Side-chain changes in a minibinder against a Bacillales eL8/eL30/eS12/Gadd45 domain protein

The target was the ribosomal protein eL8/eL30/eS12/Gadd45 domain-containing protein from Bacillales.

Target sequence: MDKLYQLLGLAARAGKLVSGEEQVLRAIRSGRAFLVLISQDAAKNAAKKIADKCTYYQVPLSQAGSRRQLGRAVGKGERVVVAVVDPGFSRLMRNRIRVTDGGD

Starting binder sequence: SSSRARRRRRRLLAFLIEMIRFAAILLRMPGSGRASEETIREDARILFDAVLEEMERLEEEEEEEEEEEQ

A model of the two together, with the target as the first chain:
């Protein structure tokens, strides 16, 4: 998880993240989102809306800590959801998620 | 054999190209006057370590697949 958050901070500074439910949903629908991360403490309605769109548009979705942890990783205040809009960063982050999940 | 070595060499070249792409991103990152040499060096370390770890995992997966097919 620490390496995932380091990559998130890099992607944020490189301008390769969008955050906020509306911006993330737009990125998902327009094909710019290659990975979506959502906090474990996201409101159930928001989480379901994001998850449904990720499933429909075939965008990988994973949970990533609390909203404070996500916000800290990207150098901002609290962030409930972020989308990675770069395929290279997405692939590196997904490798961290895949390894952490025990290879399922 | 030599075809396996050639495929591995091509994979290493692809990862080198990926590292160059990320280096270009690092050099173009907007700095609010905070892009110090130390910051750039640490960012590069984090990013290139991640790329190298991916390469190592792919090599291990390829070796396991070859052993299973024999």
């Amino acid at each position: 998880m620490d390496k995932l958050y380091q990559l998130l901070g890099l992607a944020a500074r490189a301008g390769k993240l969008v955050s906020g439910e509306e911006q993330v949903l737009r990125a998902i629908r327009s094909g710019r989102a290659f990975l979506v991360l959502i906090s474990q403490d996201a409101a159930k309605n928001a989480a379901k809306k994001i998850a449904d769109k990720c499933t429909y548009y075939q965008v990988p979705l994973s949970q990533a800590g609390s909203r404070r942890q996500l916000g800290r990783a990207v150098g901002k205040g609290e962030r409930v959801v972020v989308a990675v809009v770069d395929p290279g960063f997405s692939r590196l982050m997904r490798n961290r998620i895949r390894v952490t999940d025990g290879g399922d | 054999s030599s075809s396996r070595a050639r495929r591995r060499r091509r994979r290493l070249l692809a990862f080198l190209i990926e590292m160059i792409r990320f280096a270009a991103i690092l050099l173009r990152m907007p700095g609010s006057g905070r892009a110090s040499e130390e910051t750039i060096r640490e960012d590069a370390r984090i990013l290139f370590d991640a790329v190298l770890e991916e390469m190592e995992r792919l090599e291990e997966e390829e070796e396991e697949e070859e052993e299973e097919e024999q």

All structures and outcomes below were computed by structure prediction, and none was measured in an experiment.

1. On introduction of D43N, A50F and E53I into the binder's second helix, predicted binding suffered badly. D43 had formed a salt bridge with target R13, E53 had paired with target K3 and R96, and A50 had rested against target L92. Lost charge pairing or crowding could explain why the variant had no reliable placement. The starting design remained the current lead.

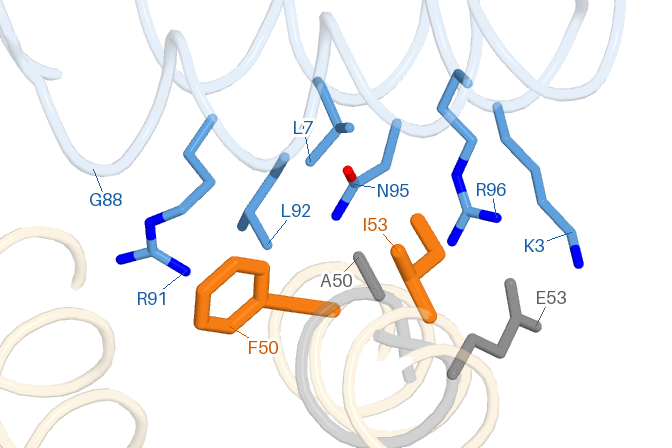
A50F and E53I near target K3, L92 and R96, with old side chains in gray, new ones in orange and target residues in blue. The close-ups each come from a single predicted structure, whose polar contacts are dashed; the text follows the consensus of the predictions, so the two can differ.

2. The A14Q, I46F, E54V variant gained predicted affinity and became the current lead. In the second helix, F46 lay against target Q6 and L7, where isoleucine had met Q6 and L10. V54 traded a salt bridge with target R91 for packing against L92 and N95. In the first helix, Q14 now grazed target R91, and I25 reached target K16. Better nonpolar packing may have helped, although no change was isolated.

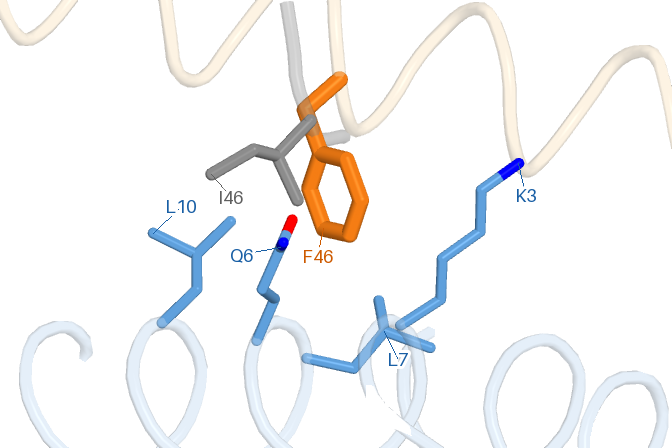
I46F beside target Q6, L7 and L10.

3. Engineered into the current lead, I17E, A23H and E60R greatly loosened modelled binding and were discarded. Neither the first-helix positions 17 and 23 nor the second-helix position 60 held a steady target contact before or after. The binder adopted a different pose, which the contacts did not explain.

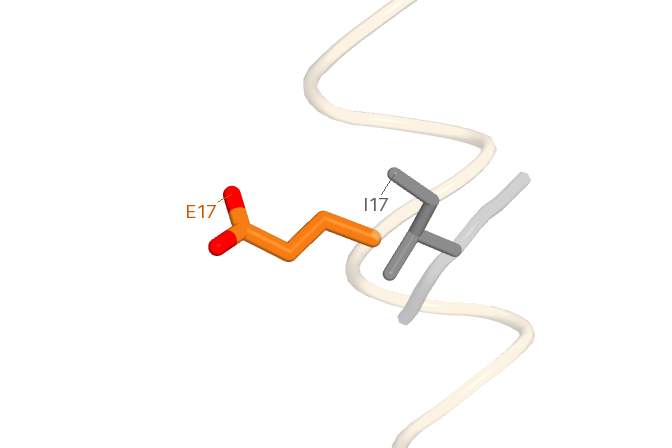
I17E, with no target residue near enough to be drawn.

4. With R21I, V51A and R57L, predicted binding weakened sharply, and design 2 stayed the current lead. R21 had paired with target D86, V51 had touched target L92, and R57 had hydrogen-bonded to target N95. No dependable pose emerged, perhaps because aliphatic side chains could not replace the polar contacts and alanine offered less packing surface.

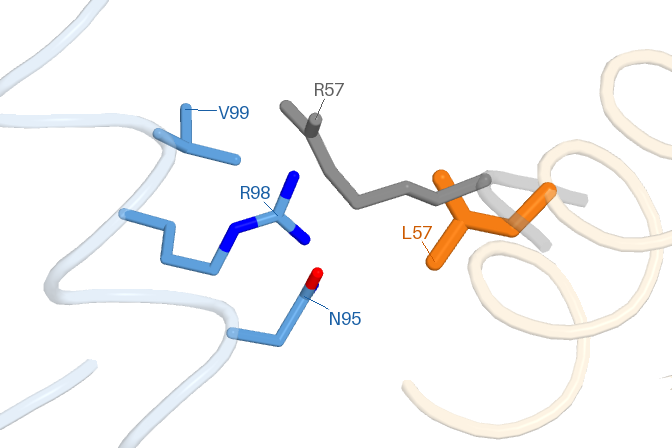
R57L near target N95, R98 and V99.

5. When D43L, F46D and E53W were introduced, computed binding fell steeply and the pose became uncertain. The changes removed the acidic partners of target R13 and R96 and put a charge where the F46 ring had covered target Q6 and L7. Any of these could have been responsible, and none was kept.

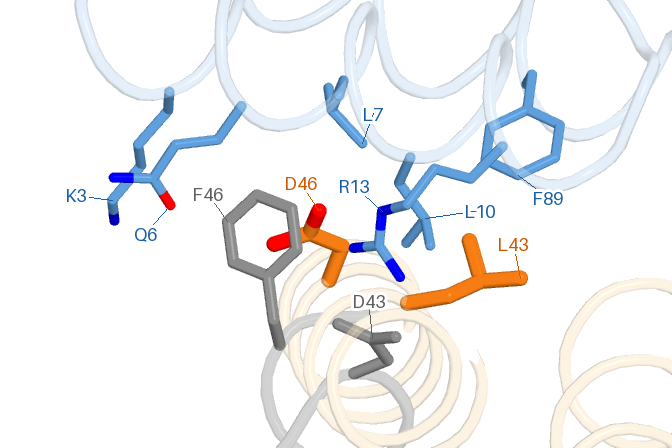
F46D and D43L facing target Q6, L7, L10 and R13.

6. In the case of E18D, R21H and D43L, predicted binding suffered heavily, and the set was dropped. The original residues had formed salt bridges with target R91, D86 and R13, respectively. Shortening one side chain and neutralizing the others may have disrupted this pairing, but the model could not place the variant reliably.

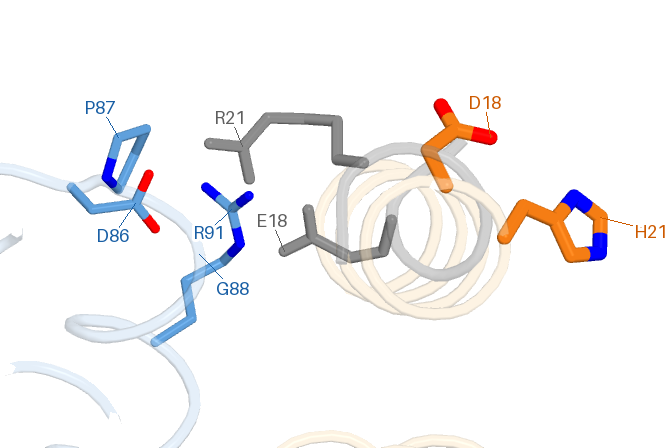
R21H and E18D near target D86 and R91.

7. The F22W, M29F, L47I variant lost much of its predicted affinity and was set aside. F22 had fitted against target G88, F89 and L92, the loop residue M29 against target L10, R13 and A14, and L47 against target L10. The replacements were all hydrophobic yet gave no clear pose, suggesting that shape mattered too.

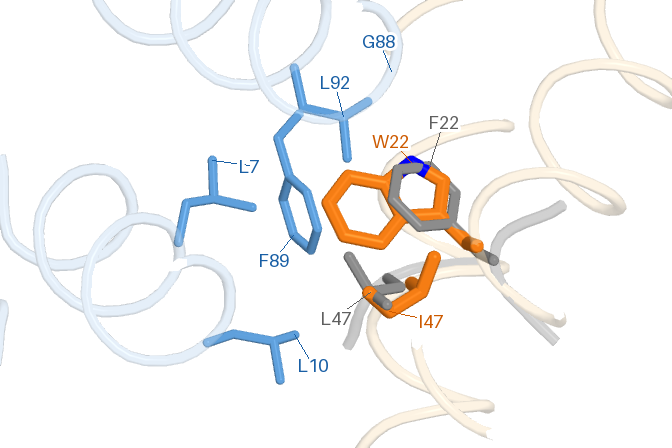
F22W and L47I by target L10, G88, F89 and L92.

8. Built into the current lead, R21S, F22L and A50G loosened modelled binding severely and were not retained. Smaller residues replaced those touching target D86, G88, F89 and L92, and the pose was unresolved. They may have left gaps, and glycine may also have destabilized the second helix.

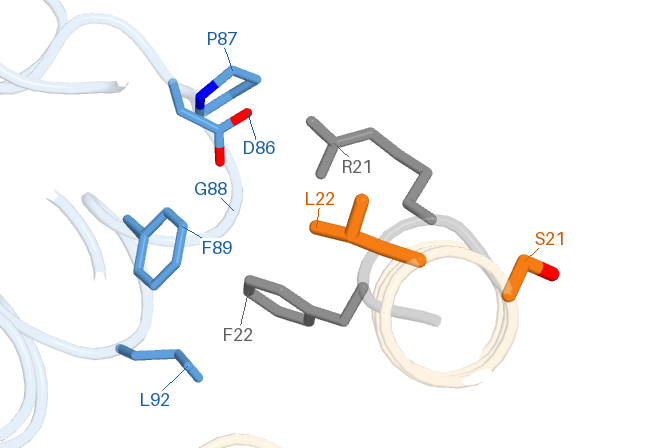
F22L and R21S beside target D86, F89 and L92.

9. With F46W, E53V and E61R, predicted binding weakened greatly, leaving the current lead unchanged. E53 had paired with target R96 and E61 with target R98, so this basic patch lost acidic partners and faced a new positive charge. Tryptophan might also have crowded target Q6 and L7, though no trustworthy pose was available to show it.

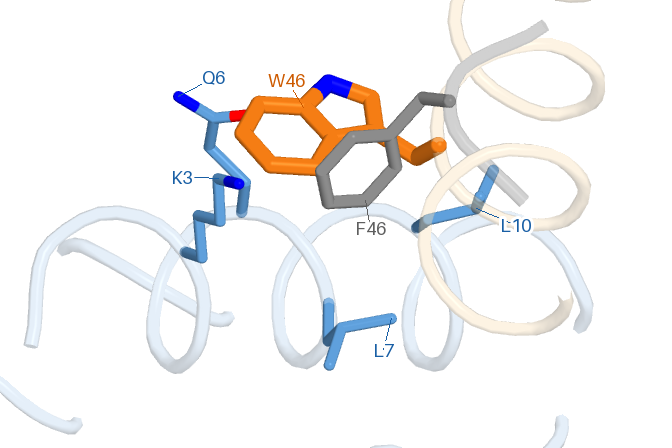
F46W near target Q6, L7 and L10.

10. When L47K, E53A and R57L were introduced, computed binding dropped far below that of the current lead, which was retained. Lysine brought charge to a nonpolar contact with target L10, while the other changes removed the groups bonding to target R96 and N95. Either effect could account for the uncertain placement.

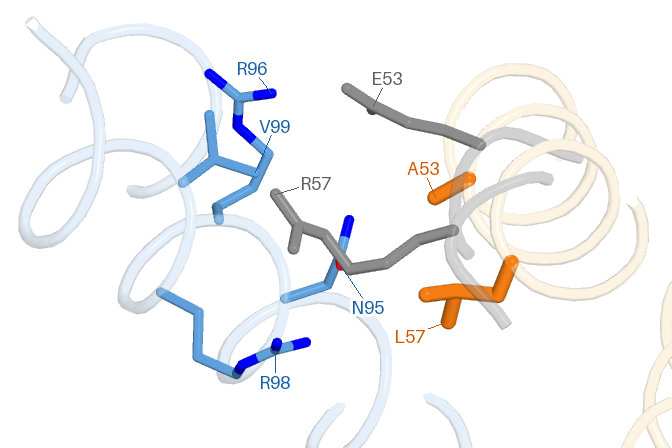
R57L and E53A by target N95, R96 and R98.

11. For E18R, F46R and V54A, predicted binding suffered severely, and the changes were rejected. Arginine replaced both the acidic partner of target R91 and the ring against target Q6 and L7, while alanine trimmed the side chain meeting target L92 and N95. Repulsion and poorer packing were plausible reasons for the lack of a settled pose.

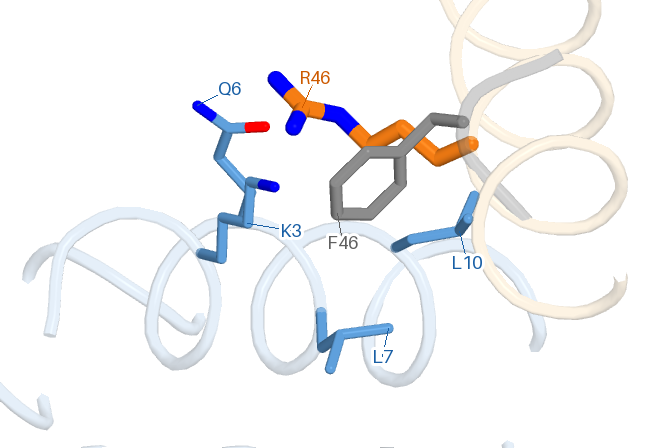
F46R facing target K3, Q6, L7 and L10.

12. The Q14F, F22Y, L26F variant showed a large loss of predicted affinity and was not carried forward. Q14 had only brushed target R91, as L26 had target L10, whereas F22 had nestled against target G88, F89 and L92. Extra bulk on the first helix, or a buried tyrosine hydroxyl, may have prevented a well-defined fit.

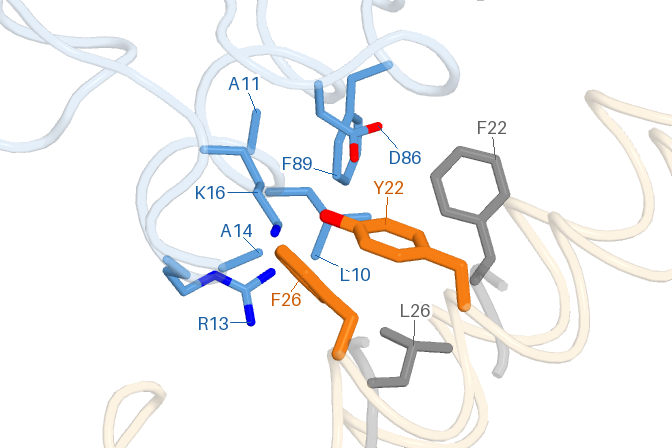
F22Y and L26F near target L10, A14, D86 and F89.

13. Placed in the current lead, L47K, R57K and E61L greatly loosened modelled binding and were discarded. As in design 10, lysine replaced the leucine against target L10 and the pose was unreliable, consistent with a nonpolar requirement there. However, the partners of target N95 and R98 had also been altered.

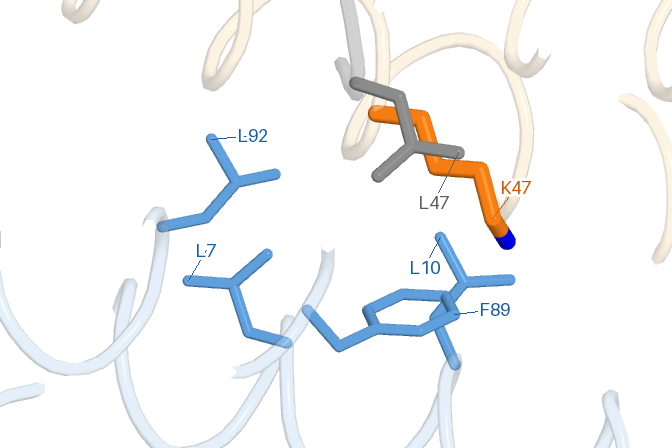
L47K among target L7, L10, F89 and L92.

14. With F22W, M29N and E61Q, predicted binding weakened drastically, and design 2 remained the current lead. Tryptophan enlarged the ring against target G88, F89 and L92, asparagine shortened and polarized the side chain meeting target L10 and A14, and glutamine neutralized the partner of target R98. Each could have contributed to the poorly defined complex.

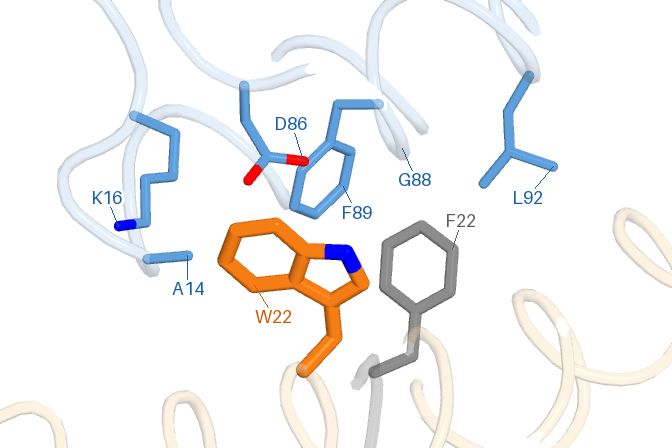
F22W beside target G88, F89 and L92.

15. When E18D, L26M and F46H were introduced, computed binding fell sharply, and the set was dropped. Aspartate kept the charge facing target R91, and L26 had only skimmed target L10. The more polar histidine may have suited target L7 poorly, but the pose was too uncertain to assign a cause.

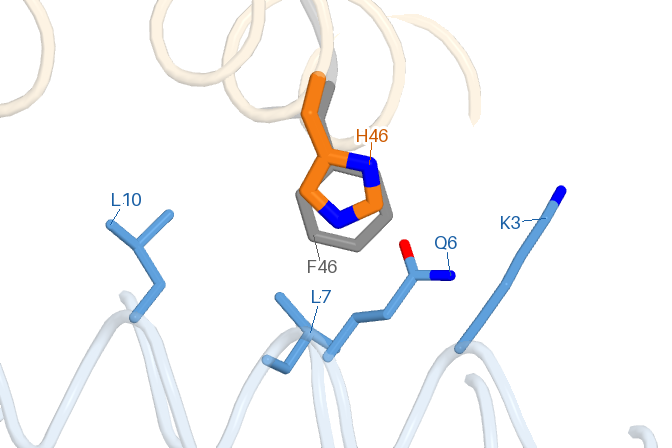
F46H by target Q6, L7 and L10.

16. In the case of F46V, A50W and V54Q, predicted binding suffered greatly, and none of the changes was kept. Valine removed the ring against target Q6 and L7, while a bulky residue and a polar one replaced the small nonpolar neighbors of target L92. The second helix may no longer have matched this surface, as no convincing pose was found.

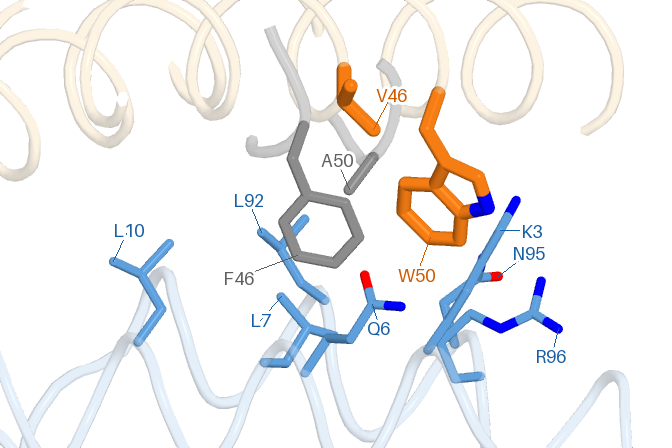
A50W and F46V facing target Q6, L7, L92 and R96.

17. The E18D, R21H, V51S variant lost much of its predicted affinity and was set aside. It repeated the design 6 changes opposite target R91 and D86, and again could not be placed reliably. That shared pair, or the loss of valine packing against target L92, could have been responsible.

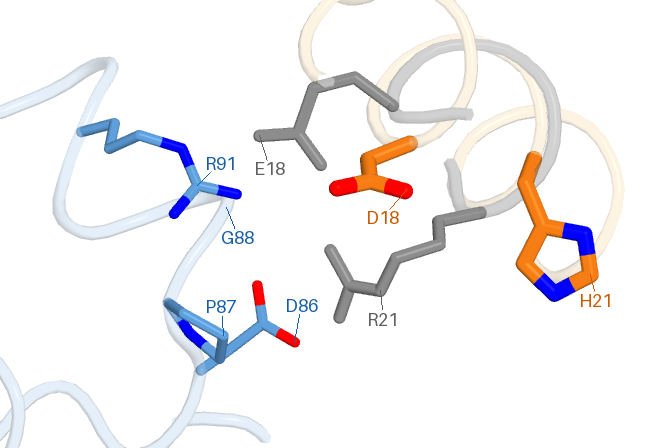
E18D and R21H beside target D86, G88 and R91.

18. Engineered into the current lead, E18D, R21H and A50E tightened predicted binding, and this design took its place. D18 kept the salt bridge with target R91. H21 packed against and hydrogen-bonded to target D86, without arginine's positive charge near target R91. E50 still touched target L92 and took over the bridge to target R96 from E53. Q14 also settled against target R91, and F46 reached target L10. The E18D and R21H pair was therefore tolerated here, suggesting that designs 6 and 17 suffered from D43L and V51S, or that the pair needed E50.

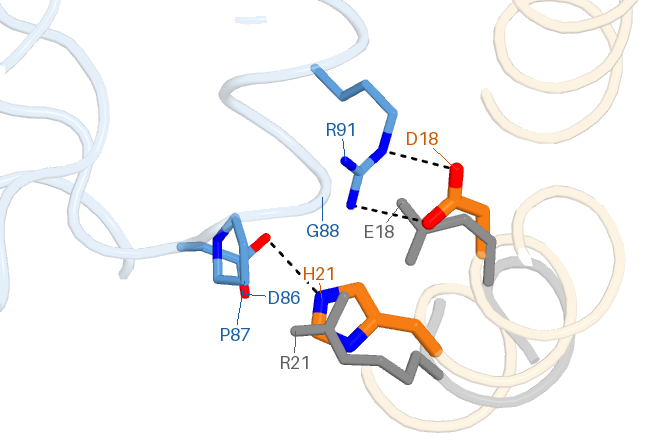
R21H and E18D facing target D86, P87 and R91.

19. With M29D, P30W and R57W, modelled binding weakened greatly against design 18, and the changes were rejected. In the loop, D29 lost methionine's contact with target L10 and only grazed R13 and A14, while W30 lost proline's light touch on target R13. W57 gave up the hydrogen bond to target N95. These losses apparently outweighed the restored bridge between E53 and target R96.

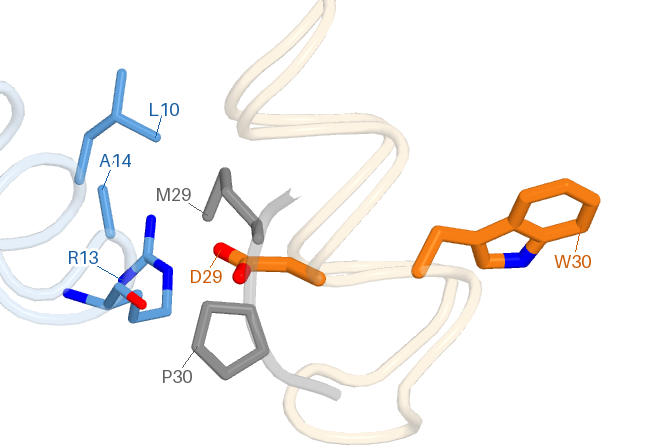
M29D and P30W near target L10, R13 and A14.

Design 18 was the best overall, carrying A14Q, E18D, R21H, I46F, A50E and E54V. Its interface was confidently modelled, and its predicted binding was far better than that of the starting design.

Final binder sequence: SSSRARRRRRRLLQFLIDMIHFAAILLRMPGSGRASEETIREDARFLFDEVLEVMERLEEEEEEEEEEEQ

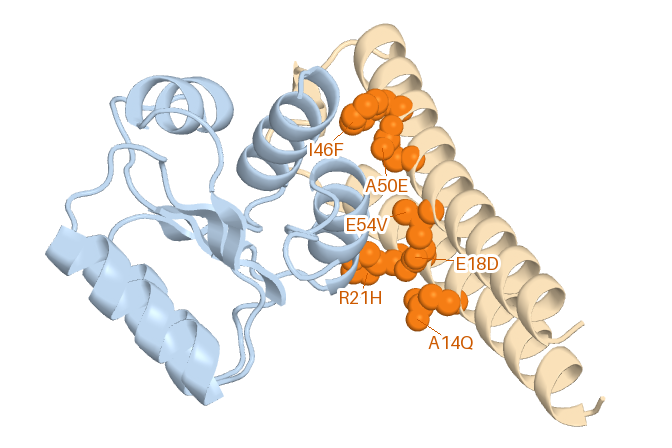
The final complex, with the target in pale blue, the binder in pale orange and side chains that differ from the start as orange spheres.

The predictions favored a binder that covered the target's nonpolar helical surface with closely fitting side chains. Binder F22 met target G88, F89 and L92, and binder F46 met target Q6, L7 and L10. Around these rings, binder I25, M29, L47, V51 and V54 supplied medium-sized hydrophobic groups against target L10, A14, F89 and L92. At the rim, the favored arrangement set the binder acids D18, D43 and E50 opposite target R91, R13 and R96, with hydrogen bonds from binder H21 and R57 to target D86 and N95.

The predictions disfavored designs that resized the binder's rings at 22 or 46, replaced M29, put polar or charged groups at 46, 47 or 51, placed large aromatics at 50, or removed the partners of target R13, N95 or R96. Because every change was made alongside others, these preferences for single positions remained inferences.